How can a nanobody cover hydrophobic side chains spread over helices and strands while also accommodating the backbone polar groups and charged residues beside them? That is the problem posed by this site on cytochrome-b5 reductase from Mesocestoides corti. All structures and outcomes here are computed predictions, and real binding may differ.

Target sequence: MVCGGTGLTPMYQLLKHILKSSSDKTKISLVFANQTESDILMRDELEQLRDQNQSQFRIWYTVANPPQNWNYSVGYVDQKMLEEHCYPAGENTVNLLCGPPMMIQNACVPSLTALGHKRESILIF

Starting nanobody: QVQLQESGGGLVQAGGSLRLSCAASGTIRSINFMGWYRQAPGKEREFVAAIILRTRIYYADSVKGRFTISRDNAKNTVYLQMNSLKPEDTAVYYCAVVASVEGSVLNTAYWGQGTQVTVSS

Predicted starting complex, target first:
């Protein structure tokens, strides 16, 4: 999953459902882009889900204007960030994108394509 | 372009059933997500059910066991069979389809106009 800004909300509901299902072993990696640390919606809820589901759920943040002592990425989503933090291309891999059109069209889609993800596996909300 | 036509909403008594339909039309090359979201007055839009990559079916906990999602690939139509309806199911239900069209390689989301479902006690 790659989300920007307020695009998290529909993705969050699906994420919670997958992680609650004992029969669904789907692994989820979220890359969440925001302008600042304070703009990260539902951060406490997301990190609780991560801590409760460490084998299935991981999170990476990127912000345009970081605070001091920021331990995640700074700036726009790029191919290296998605290579490091998204799952590899594969038959069972799906990419859910929700956020600013320029992030999706100029960064996410080109980067995922260069990493080998098929177009049918890239879903833009 | 893709056009979505939703139908099947209305007023029903608690314990009743409704079947929602959403037909996708246009220059569709492929559909890789079909699902339903709902929004009650004064609340945020919430996930209800989806079929992802034609085979993966997900339901929100609040509807699991009562609602069934299905699709008709020949008609590019998704259905939501809603049984044992409760007053808290009252909302505007939105169809969501992520599809690619001829002349484009991108799978982008299309949303229906919404159909009202009202469950009286």

Numbering runs sequentially along each chain and follows no antibody scheme. Each design is made from the current lead and compared with it.

## Design 1: Aromatic rings in CDR3

What happens when CDR3 takes Asn107Tyr and Ala109Phe? The modelled interface improves, and this becomes the current lead. Asn107 hydrogen-bonds to the backbone of target Arg119, Ile122 and Ile124, whereas tyrosine only rests against Arg119. Phe109 loses alanine's backbone bond to target Ile124 but keeps contact with Phe125 and reaches Pro10. Binder Phe33 and Ile52 also meet target Leu14, so broader hydrophobic contact may outweigh the lost bonds.

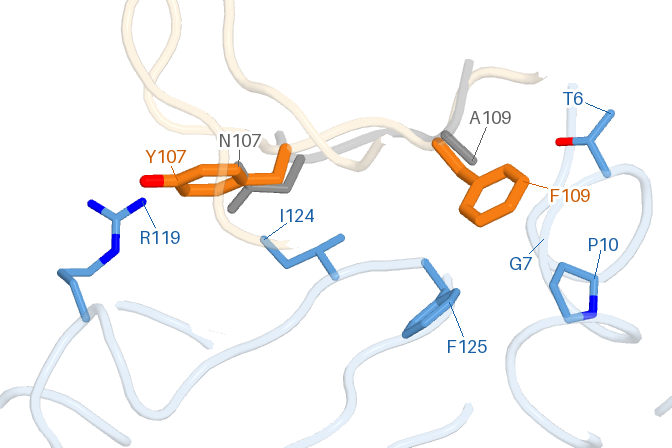
Asn107Tyr and Ala109Phe, with the old binder laid onto the new pose, showing old side chains in gray, new ones in orange, and target residues including Pro10, Arg119 and Phe125 in blue. These views use one predicted model apiece and draw its polar contacts as dashes; the discussion ignores those that don't recur across predictions.

## Design 2: Along the target strand

How does CDR3 fare with Tyr107Asn and Thr108Ile? It ranks higher, and both mutations are kept. Asparagine recovers its hydrogen bonds to the backbone of target Arg119, Ile122 and Ile124. Thr108 has no steady partner, and isoleucine only grazes target Ile124. The restored bonds seem the likelier cause, although the pair does not separate the effects.

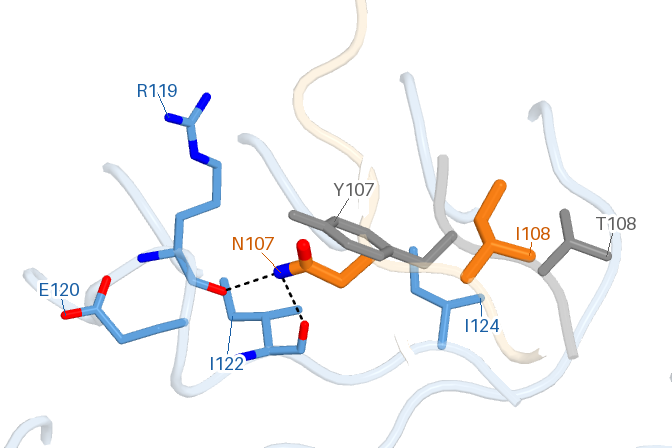
Tyr107Asn and Thr108Ile beside target Arg119, Ile122 and Ile124.

## Design 3: Polar groups in CDR2

What follows from Leu53His and Tyr58Asn? The design comes out far behind in the prediction and is dropped. In the current lead, Leu53 lies against target Val94 and Ser121, while Tyr58 covers target Ile18 and hydrogen-bonds to Asp24. The variant cannot be placed reliably, so its contacts are unknown. Asparagine may be too short to replace tyrosine's ring and hydroxyl.

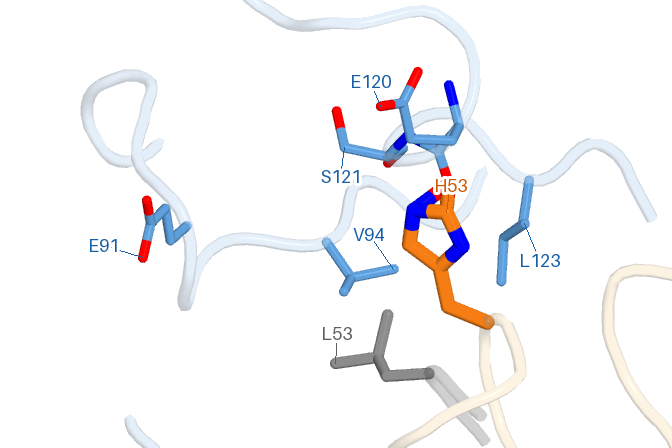
Leu53His near target Val94, Glu120 and Ser121.

## Design 4: Proline and histidine in CDR2

Are Ala50Pro and Arg56His expected to help or hurt? They are expected to hurt badly, and neither is kept. Ala50 only brushes target Leu14, but Arg56 forms a salt bridge with target Asp24 and hydrogen bonds with Thr26 and Asn92. No dependable pose emerges for the variant. Histidine lacks arginine's reach and is mostly uncharged, while proline could distort the binder's backbone.

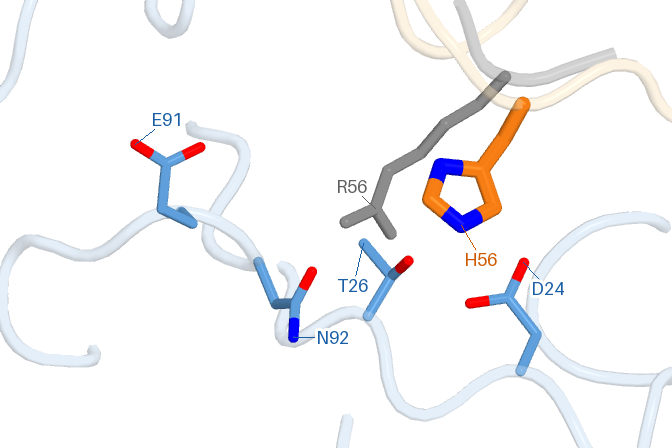
Arg56His, laid onto the earlier design's pose, near target Asp24, Thr26 and Asn92.

## Design 5: Size in CDR1, charge in CDR3

Where do Phe33Leu and Val105Arg leave the design? It ranks far higher and takes over as the current lead. Phe33 presses on target Leu14, while the smaller leucine lightly touches Leu14, Leu123 and Phe125. Binder Phe47 now meets target Leu14, and binder Ile108 settles against target Ile124, suggesting a better overall fit.

Like valine, Arg105 contacts target Arg119, but it brings like charges together. Binder Arg56 also loses its salt bridge, so the contacts do not fully explain so large a gain.

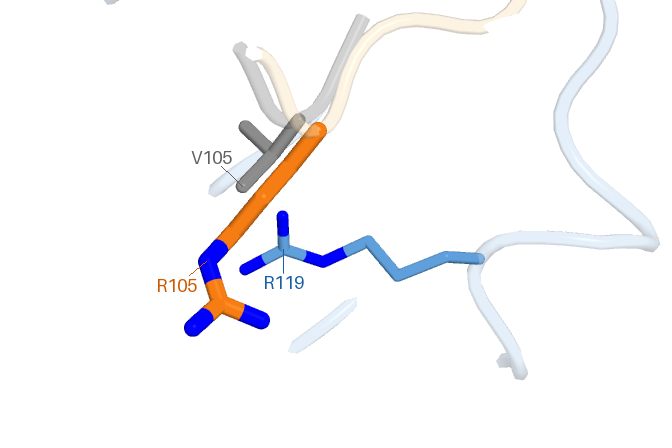
Val105Arg beside target Arg119.

## Design 6: One side chain shorter, one longer

What is the effect of Asn32Ser in CDR1 with Val98Leu in CDR3? The modelled interface deteriorates sharply, so the current lead stands. Asn32 rests on target Glu120, whereas serine only skims Leu123. Leu98 keeps valine's partners, target Leu123 and Phe125, yet binder Arg105 and Asn107 lose contacts with target Arg119, and binder Leu106 leaves target Val109. The extra bulk at 98 may displace CDR3.

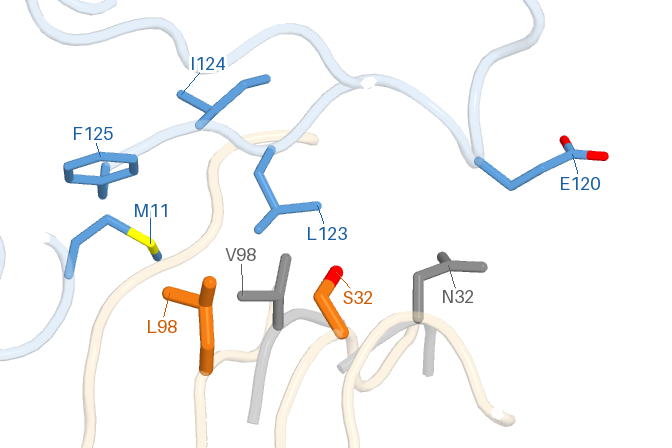
Val98Leu and Asn32Ser near target Glu120, Leu123 and Phe125.

## Design 7: From leucine to phenylalanine

How do Leu53Phe in CDR2 and Leu106Phe in CDR3 compare with the current lead? Together they rank far lower and are discarded. Leu53 sits against target Val94, and Leu106 fits between the target helix bearing Gln105 and Val109 and the strand bearing Ile124. The variant's position is uncertain. Broad, rigid rings may not fit where leucine does, despite being hydrophobic too.

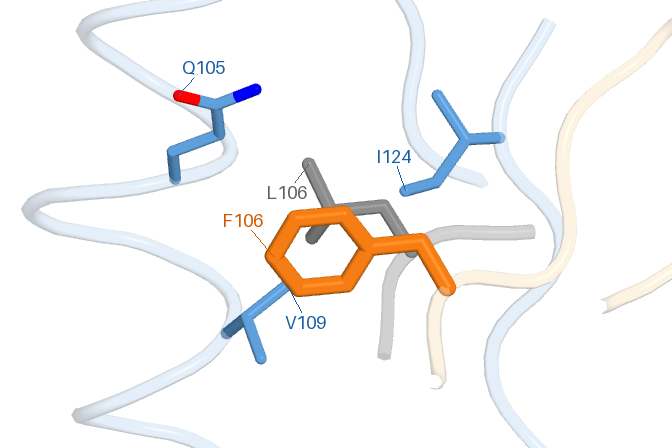
Leu106Phe among target Gln105, Val109 and Ile124.

## Design 8: Position 107 alone

What does Asn107Tyr do by itself? It puts the design far behind in the prediction, and asparagine stays. Tyrosine removes the small amide that bonds to the backbone of target Arg119 and Ile122, and the complex has no reliable arrangement. Design 1 therefore probably advances through Ala109Phe and despite the tyrosine, although the surrounding sequence differs.

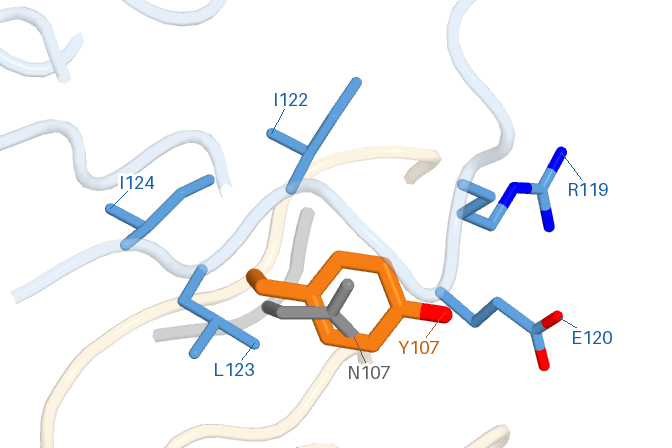
Asn107Tyr beside target Arg119, Ile122 and Ile124.

## Design 9: Beside the charged helix residues

What comes of pairing Asn32Ser with Arg105Leu? The pair is expected to help, and both mutations carry forward. Ser32 keeps asparagine's contact with target Glu120 and adds a hydrogen bond to its backbone. Leu105 only grazes target Val109 and Arg119 but removes a positive charge beside the latter, although binder Arg29 now approaches that arginine. Serine also appears in design 6, so its value may depend on the accompanying mutation.

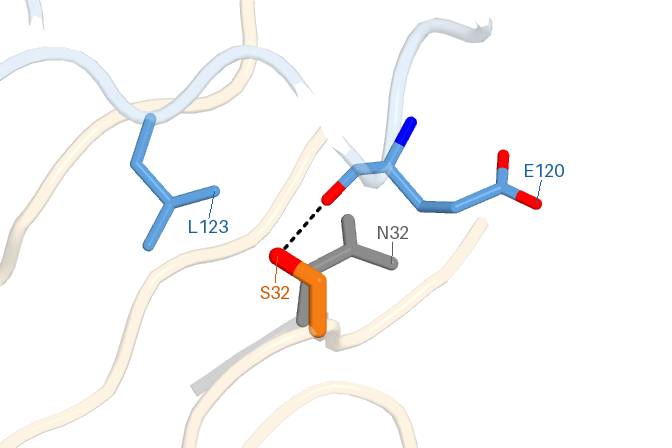
Asn32Ser near target Glu120 and Leu123.

## Design 10: Moving a branch in CDR2

Does Ile52Leu, an exchange of isomers, make a difference? The modelled interface improves, giving a new current lead. Isoleucine lies against target Leu14 and Ile18, while leucine makes only light contact with Ile18, Val94 and Leu123. The benefit may be indirect: binder Tyr58 gains contact with target His17, and binder Val98 regains target Phe125, as if the new branching lets other residues settle.

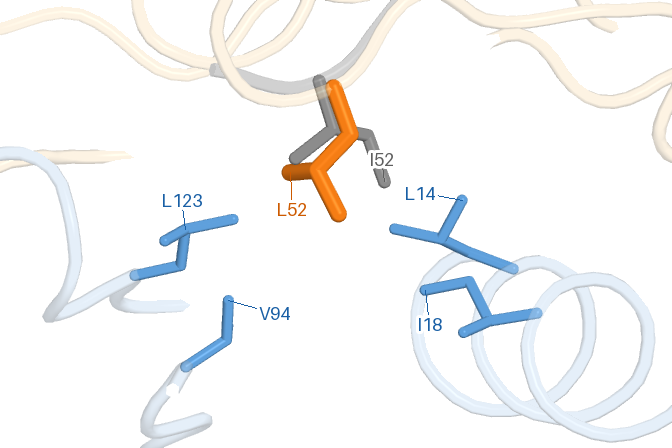
Ile52Leu among target Leu14, Ile18, Val94 and Leu123.

## Design 11: From leucine to polar side chains

How does the interface respond to Leu53Gln and Leu106Ser? It deteriorates greatly in the model, and both leucines are retained. Gln53 trades leucine's packing against target Glu120 for a hydrogen bond to its backbone. Ser106, however, loses target Gln105 and Val109 and scarcely reaches Ile124. New hydrogen bonds apparently fail to repay the lost packing.

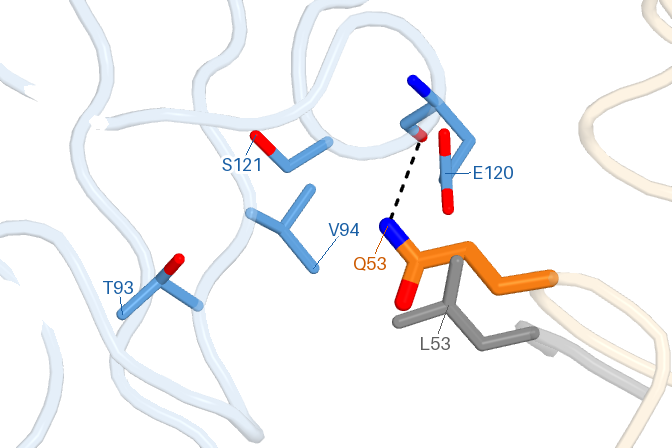
Leu53Gln near target Val94, Glu120 and Ser121.

## Design 12: Lysine in CDR1, tyrosine in CDR3

Where does a design with Leu33Lys and Ile108Tyr rank? It ranks much lower and is set aside. Leu33 contacts target Leu14 and binder Ile108 contacts target Ile124, both aliphatic pairings. Without a trustworthy pose the cause is uncertain, but lysine may bury a charge in hydrophobic surroundings, and tyrosine may crowd the strand.

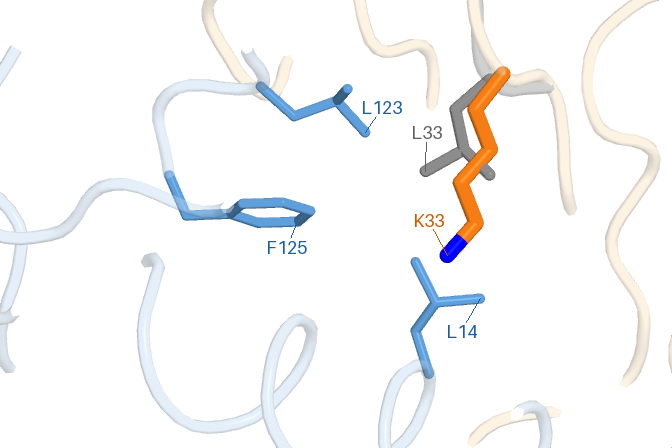
Leu33Lys, laid onto the earlier design's pose, near target Leu14, Leu123 and Phe125.

## Design 13: Revisiting positions 33 and 52

What if Leu33Phe and Leu52Ile restore the starting residues? The result falls far behind in the prediction, so the leucines stay. Phe33 touches target Leu14 as leucine does, and Ile52 replaces light contacts with firmer ones on target Leu14 and Ile18. These local contacts do not explain the drop. Elsewhere, binder Ser32 and Arg56 lose hydrogen bonds to the backbone of target Glu120 and Glu91, respectively, hinting at a shifted fit.

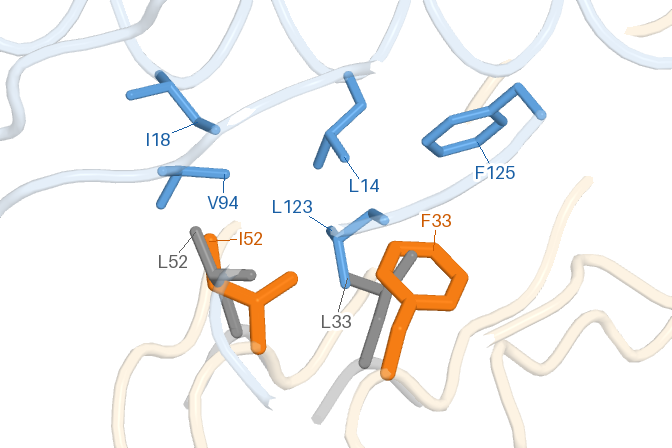
Leu33Phe and Leu52Ile near target Leu14, Ile18 and Leu123.

## Design 14: Glycine and isoleucine in CDR3

What can be expected from Leu105Gly with Asn107Ile? The combination is expected to hurt severely and is not adopted. Glycine gives up leucine's faint contact with target Val109. Ile107 lies against target Arg119, Ile122 and Ile124 but loses asparagine's hydrogen bonds there, its backbone bonding to target Gln105 instead. Binder Leu106 and Ile108 both leave target Ile124, suggesting that the original bonds help position the loop, though glycine's flexibility could also contribute.

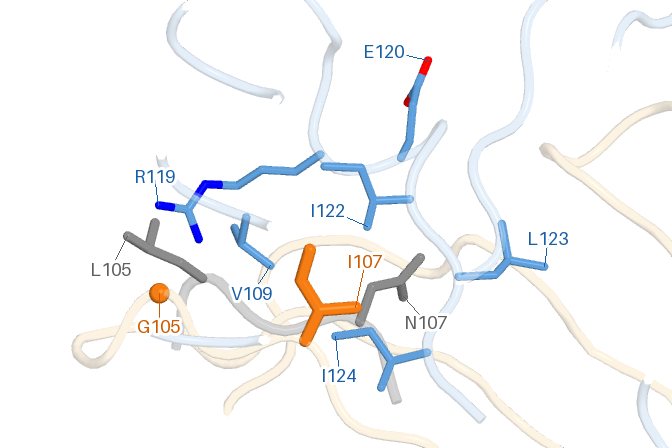
Asn107Ile and Leu105Gly near target Val109, Arg119, Ile122 and Ile124.

## Design 15: Position 58 alone

How does Tyr58Asp fare in CDR2? It ranks far lower, leaving the current lead unchanged. Tyrosine spreads over target His17, Ile18 and Asp24 and hydrogen-bonds to Asp24, while the variant finds no convincing placement. As with asparagine in design 3, losing the ring is probably costly, and aspartate may also repel target Asp24.

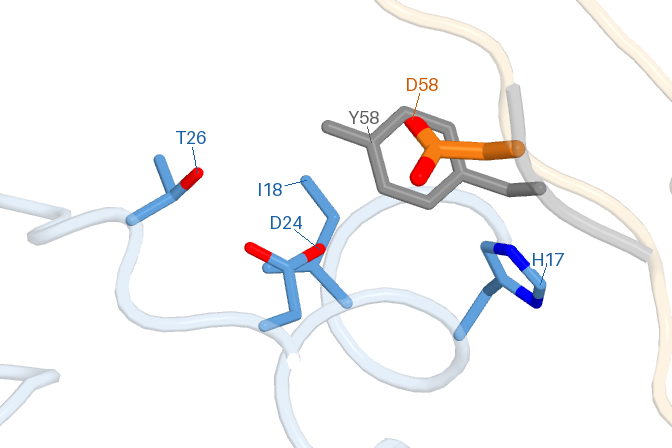
Tyr58Asp near target His17, Ile18 and Asp24.

## Design 16: Glutamate in CDR2, valine in CDR3

What do Leu53Glu and Leu105Val bring? The modelled interface deteriorates markedly, and neither is kept. Val105 sits more firmly than leucine against target Val109 and Arg119 and also reaches target Gln105. Glu53 keeps contact with target Glu120 and adds Ser121, but setting acid beside acid may be unfavorable. Binder Phe47, Arg56 and Tyr58 also lose contacts with target Gln13, Glu91 and His17, respectively.

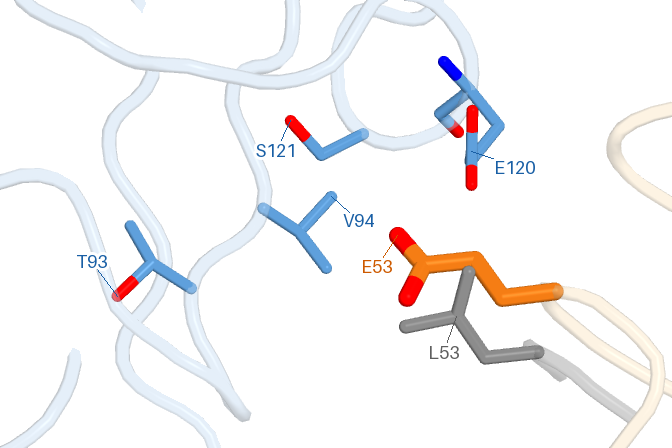
Leu53Glu near target Val94, Glu120 and Ser121.

## What this target wants

Design 10 is the best overall and ranks far higher than the start, with a confidently predicted interface. It carries Asn32Ser, Phe33Leu, Ile52Leu, Val105Leu, Thr108Ile and Ala109Phe.

Final nanobody: QVQLQESGGGLVQAGGSLRLSCAASGTIRSISLMGWYRQAPGKEREFVAAILLRTRIYYADSVKGRFTISRDNAKNTVYLQMNSLKPEDTAVYYCAVVASVEGSLLNIFYWGQGTQVTVSS

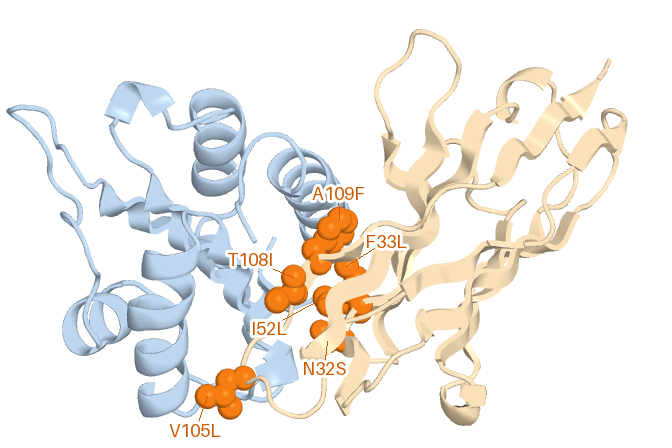
The whole final complex, with the target in pale blue, the binder in pale orange and side chains that differ from the start as orange spheres.

The predictions favor a CDR3 that combines hydrogen bonding with hydrophobic cover. Asn107 supplies a small amide for the target backbone, Leu106 and Ile108 lay aliphatic groups against target Ile124, and Phe109 spans target Pro10 and Phe125. In CDR2, they favor Tyr58's ring and hydroxyl at target His17, Ile18 and Asp24, and Arg56's long polar reach to target Thr26, Glu91 and Asn92. The binder's framework adds aromatic Tyr37, Phe47 and Trp111 along the target helix, with binder Asp61 pairing with target Lys20.

Leucine is favored at binder position 52 and, on the evidence of paired mutations, at 33, 53 and 105, along with serine at 32. The clearest things to avoid are replacing Asn107 and shortening Tyr58. Less directly, the predictions argue against charge at 33 or 53, proline at 50, histidine at 56, extra bulk at 98 or 108, and aromatic or small polar side chains at 106.